The target is an archaeal lipoate–protein ligase, or possibly one domain of it. The site spans several β-strands and a neighbouring helix, mixing hydrophobic and charged side chains. All structures and binding outcomes here come from computation, not from measurement.

Target sequence: MKIGIYEYKAKKGLIRATVSLFDDSIEVKITGDFLIFPEDMVWELENSLRGIKPEEELISRKVEEVLSNATMIGCTVDDFKKTIIGALREVVP

Starting antibody Fv: VH: QVQLVQSGAEVKKPGASVKVSCKAFGYDFTNPYMHWVRQAPGQGLEWVGWILPSNGATKYAQKFQGRVTMTRDTSISTAYMELSRLRSDDTAVYYCAREGSRIGFTLTFVWGQGTMVTVSS VL: DIQMTQSPSSVSASVGDRVTIACRASQDIYIFLNWYQQRPGKAPQLLIYAANKLKSGVPSRFSGSGSGTDFTLTINSLQPEDFATYYCQQDIIFLLTFGGGTKLEIK

Backbone model:
């Protein structure tokens, strides 16, 4: 199992993603200092990414689908995408 | 005040099953993962698995795969861990522990008081 | 999976002593290492998170250090209430792994 970590500084906040790469699937853990409503969207996003293939376009689509239902202050859906993809690139060159 | 209250001690025979409950107070039960951790007498802490109460998703340690089932009832803010085909080496205190918020850089836990499960002939 | 190895398994010490406990991870866990204290008959309590940050209310005689695979808990000037079992724990992934524990006993 390989682990990649990436922190991204948003306009107002910091987003950290930890990507765990198993043979052909990933898990993504998201923490940080950011404002998202409802907060449970973070767990929903983590769960939607659990077990998917390590593919940037698939991740981007899932992030957009889940976070389109959230309100964010000082950060954007793209900030989360960049953070997660940055962590993925630490384990998939 | 956040609090986890577990069911009382259990004495079981080998081959039986036990179901331990963990009732949550003072927070939105559906948000954080709920973990189960056990500790045999005089031994260290051993992670059993977690459940996400909002949708019931679970993950179990390999050692317990096939013998443990974690469930929840969100209407009464209660998580359950059922361990089947008990053996004497399943004698332990079983704790529930809920995760802290993902907003923050630390993963902290609030622990239940523990439930002693004794498996003996 | 990530294995956590603690040493020593037990330590005998006196009030006022300085004690050091080691924890090693089987792979790089960066700074995602916590330390817990467990008193007999009680649930574990968080002392240190992110390798070296004290949880609110924890006395300053406790300190943590390390990153990557090697971590240390240090207790300066032991107090009677410090005689307990100490665990390291990784939280970099969703599977939680604890060290085997270090029992700190009165000499």
């Amino acid at each position: 199992m390989k682990i990649g970590i990436y922190e991204y500084k948003a306009k107002k906040g910091l987003i950290r993603a930890t990507v765990s790469l198993f043979d052909d699937s990933i898990e993504v853990k998201i923490t940080g200092d950011f404002l998202i409503f409802p907060e449970d969207m973070v767990w929903e996003l983590e769960n939607s990414l659990r077990g998917i293939k390590p593919e940037e376009e698939l991740i981007s689509r899932k992030v957009e689908e889940v976070l389109s239902n959230a309100t964010m202050i000082g950060c954007t859906v793209d900030d989360f995408k960049k953070t997660i993809i940055g962590a993925l690139r630490e384990v998939v060159p | 005040q956040v609090q986890l209250v577990q069911s009382g001690a259990e004495v079981k025979k080998p081959g039986a099953s036990v179901k331990v409950s963990c009732k949550a107070f003072g927070y939105d039960f559906t948000n954080p993962y709920m973990h189960w951790v056990r500790q045999a007498p005089g031994q260290g802490l051993e992670w059993v698995g977690w459940i996400l109460p909002s949708n019931g998703a679970t993950k179990y340690a390999q050692k317990f795969q096939g013998r443990v089932t974690m469930t929840r009832d969100t209407s009464i803010s209660t998580a359950y861990m059922e361990l089947s085909r008990l053996r004497s080496d399943d004698t332990a205190v079983y704790y529930c522990a809920r995760e802290g918020s993902r907003i923050g850089f630390t993963l902290t836990f609030v622990w239940g008081q523990g439930t002693m499960v004794t498996v003996s002939s | 999976d990530i294995q956590m190895t603690q040493s020593p398994s037990s330590v005998s010490a006196s009030v006022g002593d300085r004690v050091t406990i080691a924890c090693r991870a089987s792979q790089d866990i960066y700074i995602f290492l916590n330390w817990y204290q467990q008193r007999p008959g009680k649930a574990p309590q968080l002392l240190i998170y992110a390798a070296n940050k004290l949880k609110s209310g924890v006395p300053s005689r406790f300190s943590g250090s390390g990153s990557g695979t090697d971590f240390t808990l240090t207790i300066n000037s032991l107090q009677p209430e410090d005689f307990a079992t100490y665990y390291c724990q990784q939280d970099i992934i969703f599977l939680l792994t604890f060290g085997g524990g270090t029992k700190l006993e009165i000499k």

Numbering is sequential along each chain. Each variant is built on the current lead, initially the starting design, and compared with it.

## Variant 1

Heavy-chain N31 rests on target W43, and heavy-chain I103 on target F34 and E39. Does predicted binding rise after N31S and I103G?

No, it stays flat, and neither is kept. S31 contacts target D40 and W43, while G103 only grazes target G32, D33 and F34. Gains and losses may offset each other.

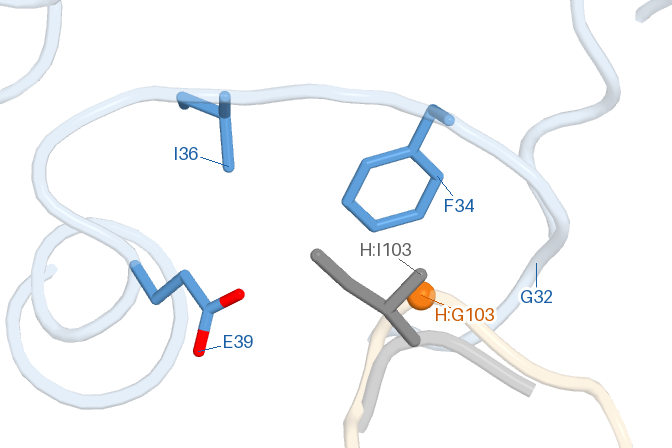
Heavy-chain I103G, with the old residue gray, the new one orange, and target G32, F34, I36 and E39 blue. In every panel, a dashed line is a polar contact in that particular model; the text counts only contacts that most of the models share.

## Variant 2

Heavy-chain N31S now comes alone, altering the CDR-H1 contact with target W43. Is the target predicted to be held more firmly?

No, about as firmly, so N31 stays. Serine still touches W43 and adds a backbone hydrogen bond to target N47. Contacts elsewhere both form and break, apparently to little net effect.

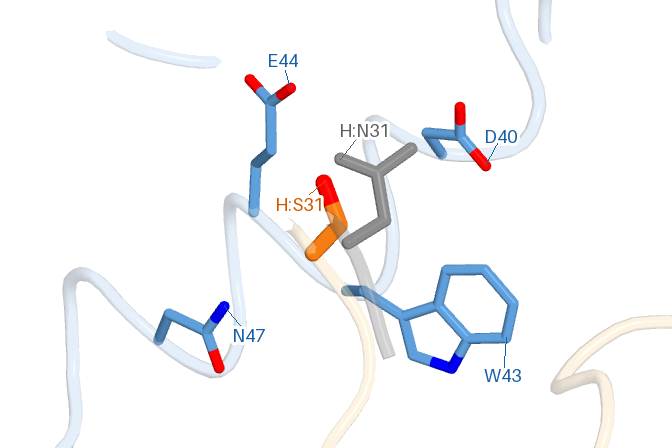
Heavy-chain N31S near target D40, W43, E44 and N47, with the old binder overlaid on the new pose.

## Variant 3

Heavy-chain W50, in CDR-H2, lies against target R50. Briefly, what does W50Q mean for modelled binding?

No real effect, and W50 stays. Glutamine hydrogen-bonds to R50, and heavy-chain K59 now packs against that arginine too, plausibly compensating for the missing ring.

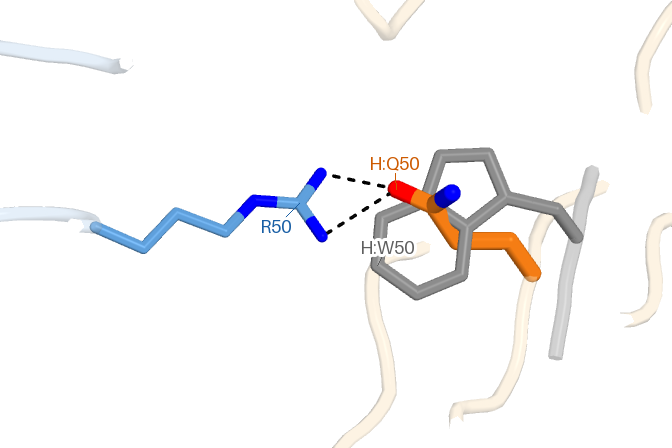
Heavy-chain W50Q beside target R50.

## Variant 4

Heavy-chain F105, in CDR-H3, touches target L14, R16, G32 and D33. With F105E, is the binder predicted to become less sticky?

No, it is predicted to be far stickier, and this becomes the current lead. E105 gives up that packing and sits near the like-charged D33. Heavy-chain I103 gains target V42, while heavy-chain R102 loses contacts. These changes do not explain the gain, though the loop may settle more comfortably.

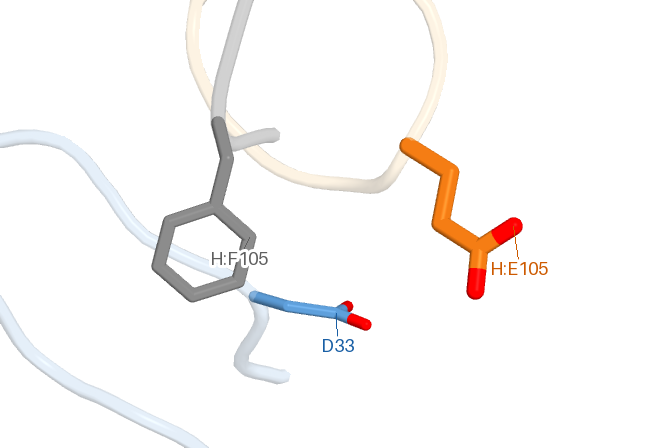
Heavy-chain F105E near target D33, with the old binder overlaid on the new pose.

## Variant 5

Heavy-chain E105 places its negative charge near target D33. What does E105Y do to predicted affinity?

It lowers it, so E105 stays. Tyrosine packs against target R16 and hydrogen-bonds to it, while heavy-chain I103 loses target V42. The loop's contacts partly return to those seen with phenylalanine, suggesting that, in this background, a ring encourages a poorer arrangement.

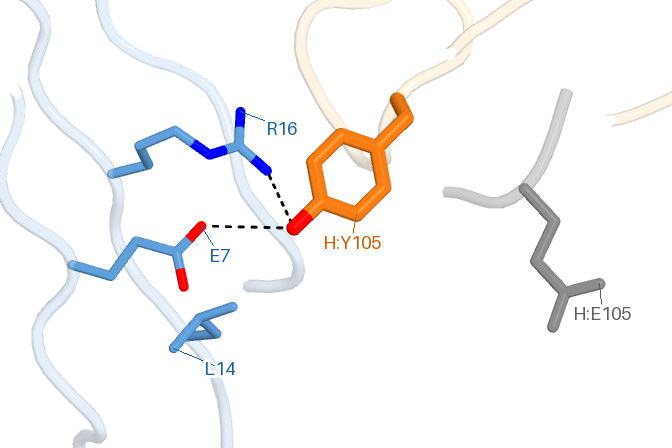
Heavy-chain E105Y near target E7, L14 and R16, with the old binder overlaid on the new pose.

## Variant 6

Heavy-chain S101, in CDR-H3, hydrogen-bonds to target E39. If only mutations that improve predicted binding qualify, does S101V?

It does not; predicted binding goes down. Valine merely brushes target W43. It has no hydroxyl to offer E39, a loss that probably outweighs a new hydrogen bond between heavy-chain N31 and target D40.

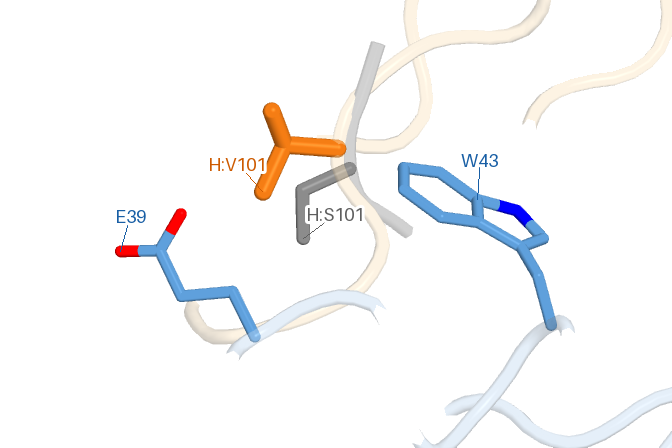
Heavy-chain S101V beside target E39 and W43.

## Variant 7

Light-chain Y30, in CDR-L1, leans on target I5. Does computed binding rise after Y30V?

No, it falls, and Y30 stays. Valine still reaches I5, so the contacts offer no clear cause. Its smaller side chain may cover the strand less well than an aromatic ring.

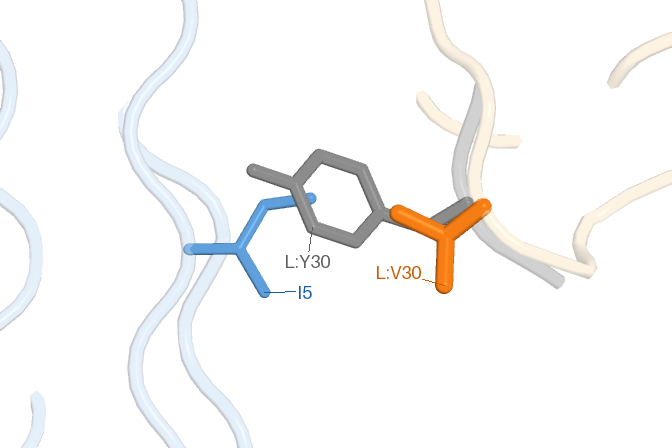
Light-chain Y30V beside target I5.

## Variant 8

Heavy-chain K59, in CDR-H2, forms a salt bridge with target E27. Is K59H expected to leave the target bound more firmly?

No, about as firmly, so the current lead stands. Histidine hardly reaches E27, while heavy-chain R102 regains a backbone hydrogen bond with target G32. The salt bridge may be worth little, or its loss may be offset.

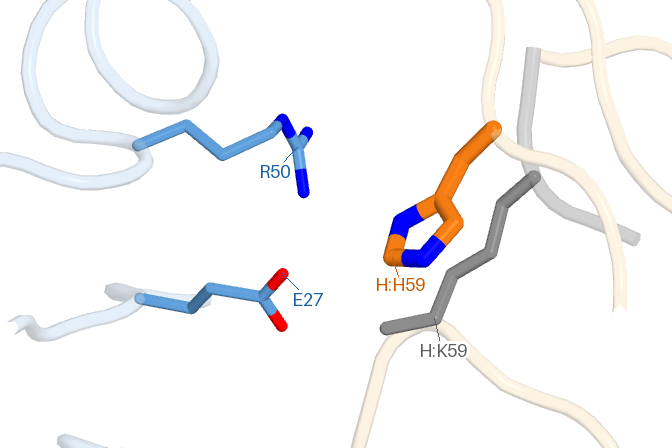
Heavy-chain K59H beside target E27 and R50.

## Variant 9

Heavy-chain Y33, in CDR-H1, touches target W43 and hydrogen-bonds to target R50. Light-chain I93, in CDR-L3, contacts target M1 and I3, with a backbone hydrogen bond to target K29. In short, how does pairing Y33R with I93T affect predicted binding?

It improves it, and both mutations enter the current lead. T93 keeps the I3 and K29 contacts, while R33 sits near the like-charged R50. Heavy-chain N31 gains hydrogen bonds to target D40 and N47, which may secure the helix. Neither mutation can be credited separately.

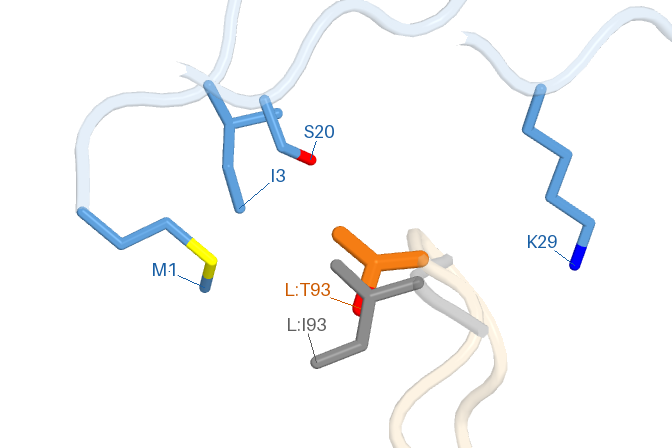
Light-chain I93T among target M1, I3, S20 and K29.

## Variant 10

In the current lead, heavy-chain E105 has no lasting contact with the target. Does E105Y make this binder less sticky in the model?

No, it is predicted to be stickier, and Y105 is carried forward. Tyrosine also lacks a persistent partner, so contacts do not explain the gain. The same mutation hurt before heavy-chain Y33R and light-chain I93T, so its effect depends on the background, perhaps through loop shape.

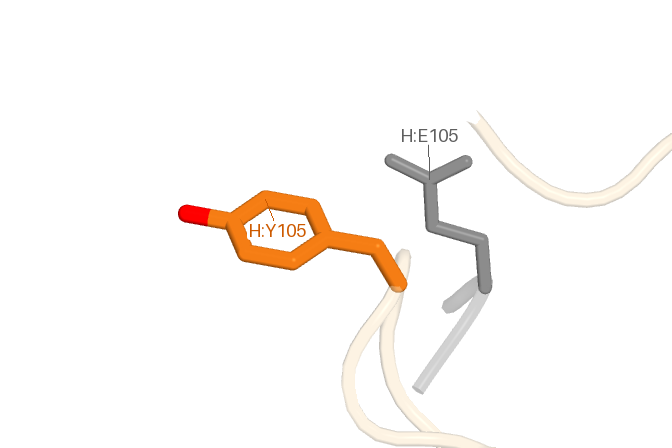
Heavy-chain E105Y, with the old binder overlaid on the new pose and no target residue near enough to draw.

## Variant 11

Light-chain I92, in CDR-L3, sits against target I3. What does I92V do to modelled affinity?

It lowers it, so I92 stays. Valine loses I3 and only skims target I5, T18 and K29. Although just one carbon smaller, it seems too short to fill this hydrophobic spot.

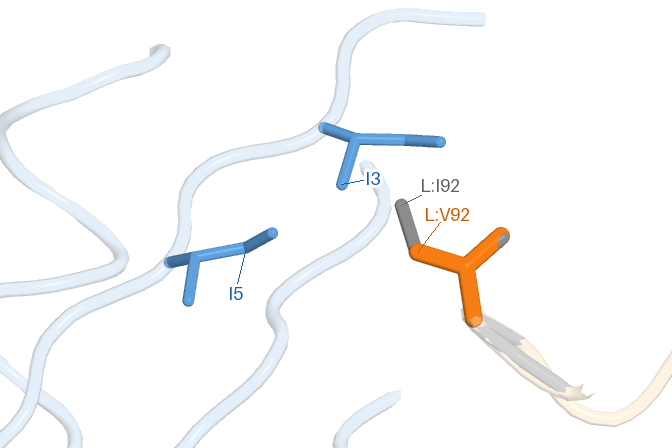
Light-chain I92V beside target I3 and I5.

## Variant 12

Light-chain D91 holds target K29 through a salt bridge and a backbone hydrogen bond, while light-chain I92 touches target I3. Does D91E with I92M qualify as a predicted improvement?

It does not; predicted binding drops sharply. E91 keeps both links to K29, but M92 shifts to target I5, and heavy-chain R102 loses its hydrogen bond to the backbone of target I30. The longer side chains may disturb a close fit, though their separate effects are unknown.

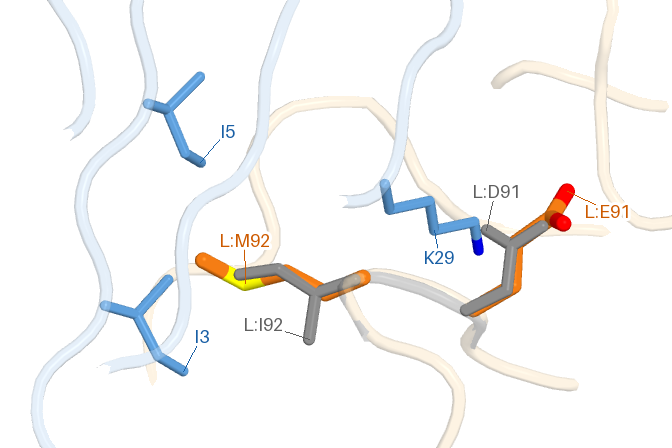
Light-chain I92M and D91E beside target I3, I5 and K29.

## Variant 13

Heavy-chain W50 rests on target R50, and light-chain F94, in CDR-L3, nestles among target E27, V28, K29 and E46. Does predicted binding rise after W50Q and F94Y?

No, it falls steeply, and neither is kept. Q50 has no stable contact. Y94 touches K29 and hydrogen-bonds to E46 but leaves E27 and V28, and light-chain T93 loses its backbone bond to K29. The added hydroxyl may displace the ring. W50Q was neutral earlier, but in another background, so it could share the blame.

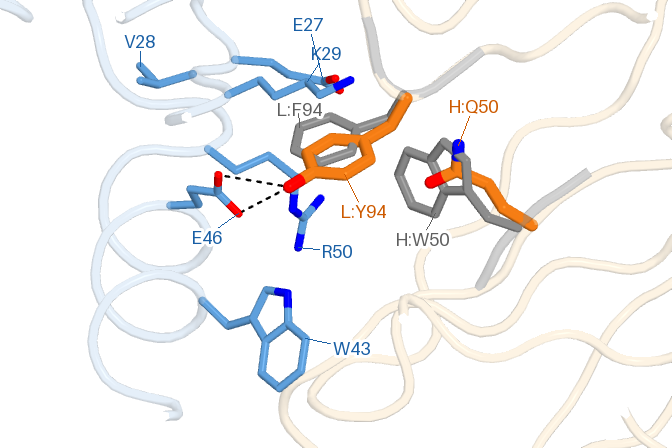
Light-chain F94Y and heavy-chain W50Q among target E27, V28, K29, W43, E46 and R50.

## Variant 14

Light-chain I31, in CDR-L1, grazes target R16, while light-chain F94 covers target E27, V28, K29 and E46. Are I31N and F94R together expected to hold the target more firmly?

No, less firmly, so the current lead stands. N31 hydrogen-bonds to R16, and R94 lies along K29 and forms a salt bridge with E46. These polar gains apparently fail to repay the lost ring packing and the separation of light-chain Y30 from target E7.

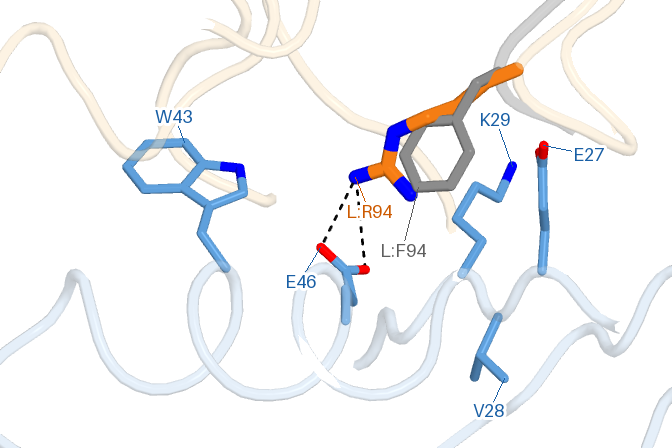
Light-chain F94R among target E27, V28, K29, W43 and E46.

## Variant 15

Heavy-chain G104, in CDR-H3, makes no consistent target contact. Light-chain T93 touches target I3 and has a backbone hydrogen bond to target K29. Briefly, what does G104S with T93I mean for computed binding?

It impairs it, and both are dropped. S104 just reaches target G32, and I93 spreads across target T18, S20, E27, V28 and K29 without the backbone bond. Heavy-chain R102 also loses its bond to target I30. Those bonds may matter more than extra packing, but neither mutation is isolated.

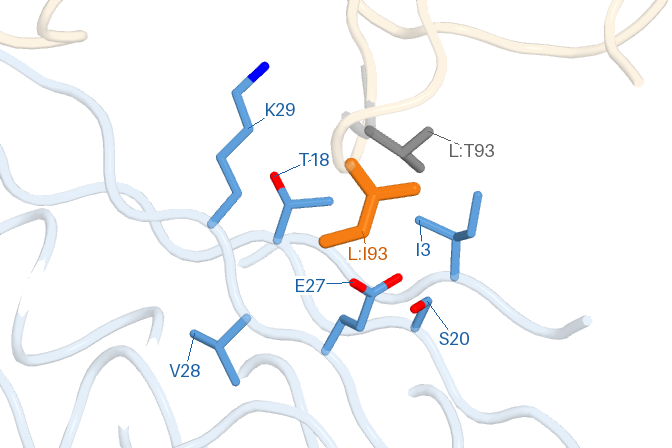
Light-chain T93I among target I3, T18, S20, E27, V28 and K29.

## Variant 16

Heavy-chain P32, in CDR-H1, lies against target W43, and light-chain I92 against target I3. With P32W and I92Y, is the binder predicted to become less sticky?

Yes, far less sticky, and neither is kept. The model cannot place this binder reliably, so its contacts are unknown. The bulky rings may crowd the interface, and losing proline may reshape the loop.

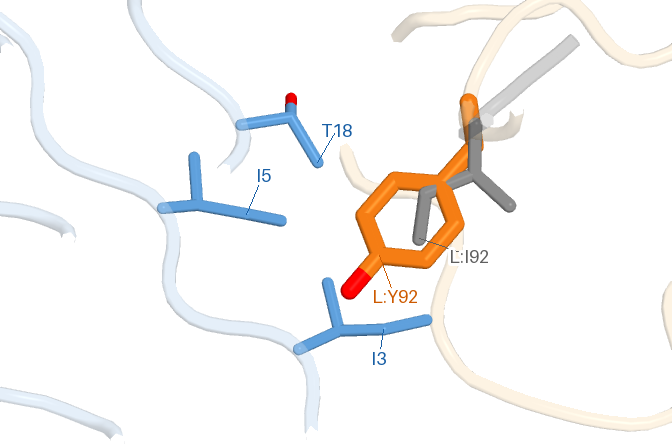
Light-chain I92Y near target I3, I5 and T18, with the variant overlaid on the earlier design's pose.

## What the predictions favor

The best design is variant 10, predicted to bind far better than the start. It carries heavy-chain Y33R and F105Y, the latter reached through glutamate, and light-chain I93T.

Final sequence: VH: QVQLVQSGAEVKKPGASVKVSCKAFGYDFTNPRMHWVRQAPGQGLEWVGWILPSNGATKYAQKFQGRVTMTRDTSISTAYMELSRLRSDDTAVYYCAREGSRIGYTLTFVWGQGTMVTVSS VL: DIQMTQSPSSVSASVGDRVTIACRASQDIYIFLNWYQQRPGKAPQLLIYAANKLKSGVPSRFSGSGSGTDFTLTINSLQPEDFATYYCQQDITFLLTFGGGTKLEIK

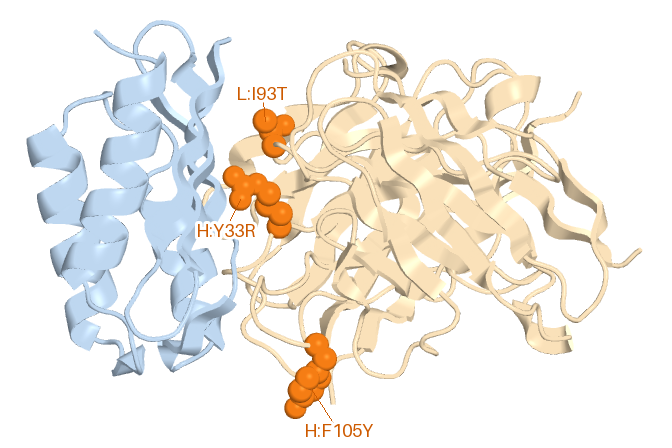
The final complex, with the target pale blue, the binder pale orange and side chains that differ from the start as orange spheres.

On the strands, the predictions favor closely fitted light-chain residues: aspartate at 91 paired with target K29, isoleucine at 92 on target I3, threonine at 93 with its backbone bond to target K29, and phenylalanine at 94 over target E27, V28, K29 and E46. Light-chain 30 prefers tyrosine to valine beside target I5 and E7.

Toward the helix, the favored design sets heavy-chain N31 and P32 against target W43 and keeps a small polar serine at heavy-chain 101. Heavy-chain R33 pairs with target E27, and heavy-chain R102, never varied, links target E46 to the backbone of target I30. Heavy-chain 31, 50 and 59 each tolerate the single mutation tried, whereas heavy-chain 105 needs judging afresh in each background.

The predictions disfavor variants that resize light-chain 91 and 92, put polar groups at light-chain 94, or add large rings at heavy-chain 32 and light-chain 92 together. Here, a new hydrogen bond or salt bridge seems a poor trade when it costs the light chain its close fit.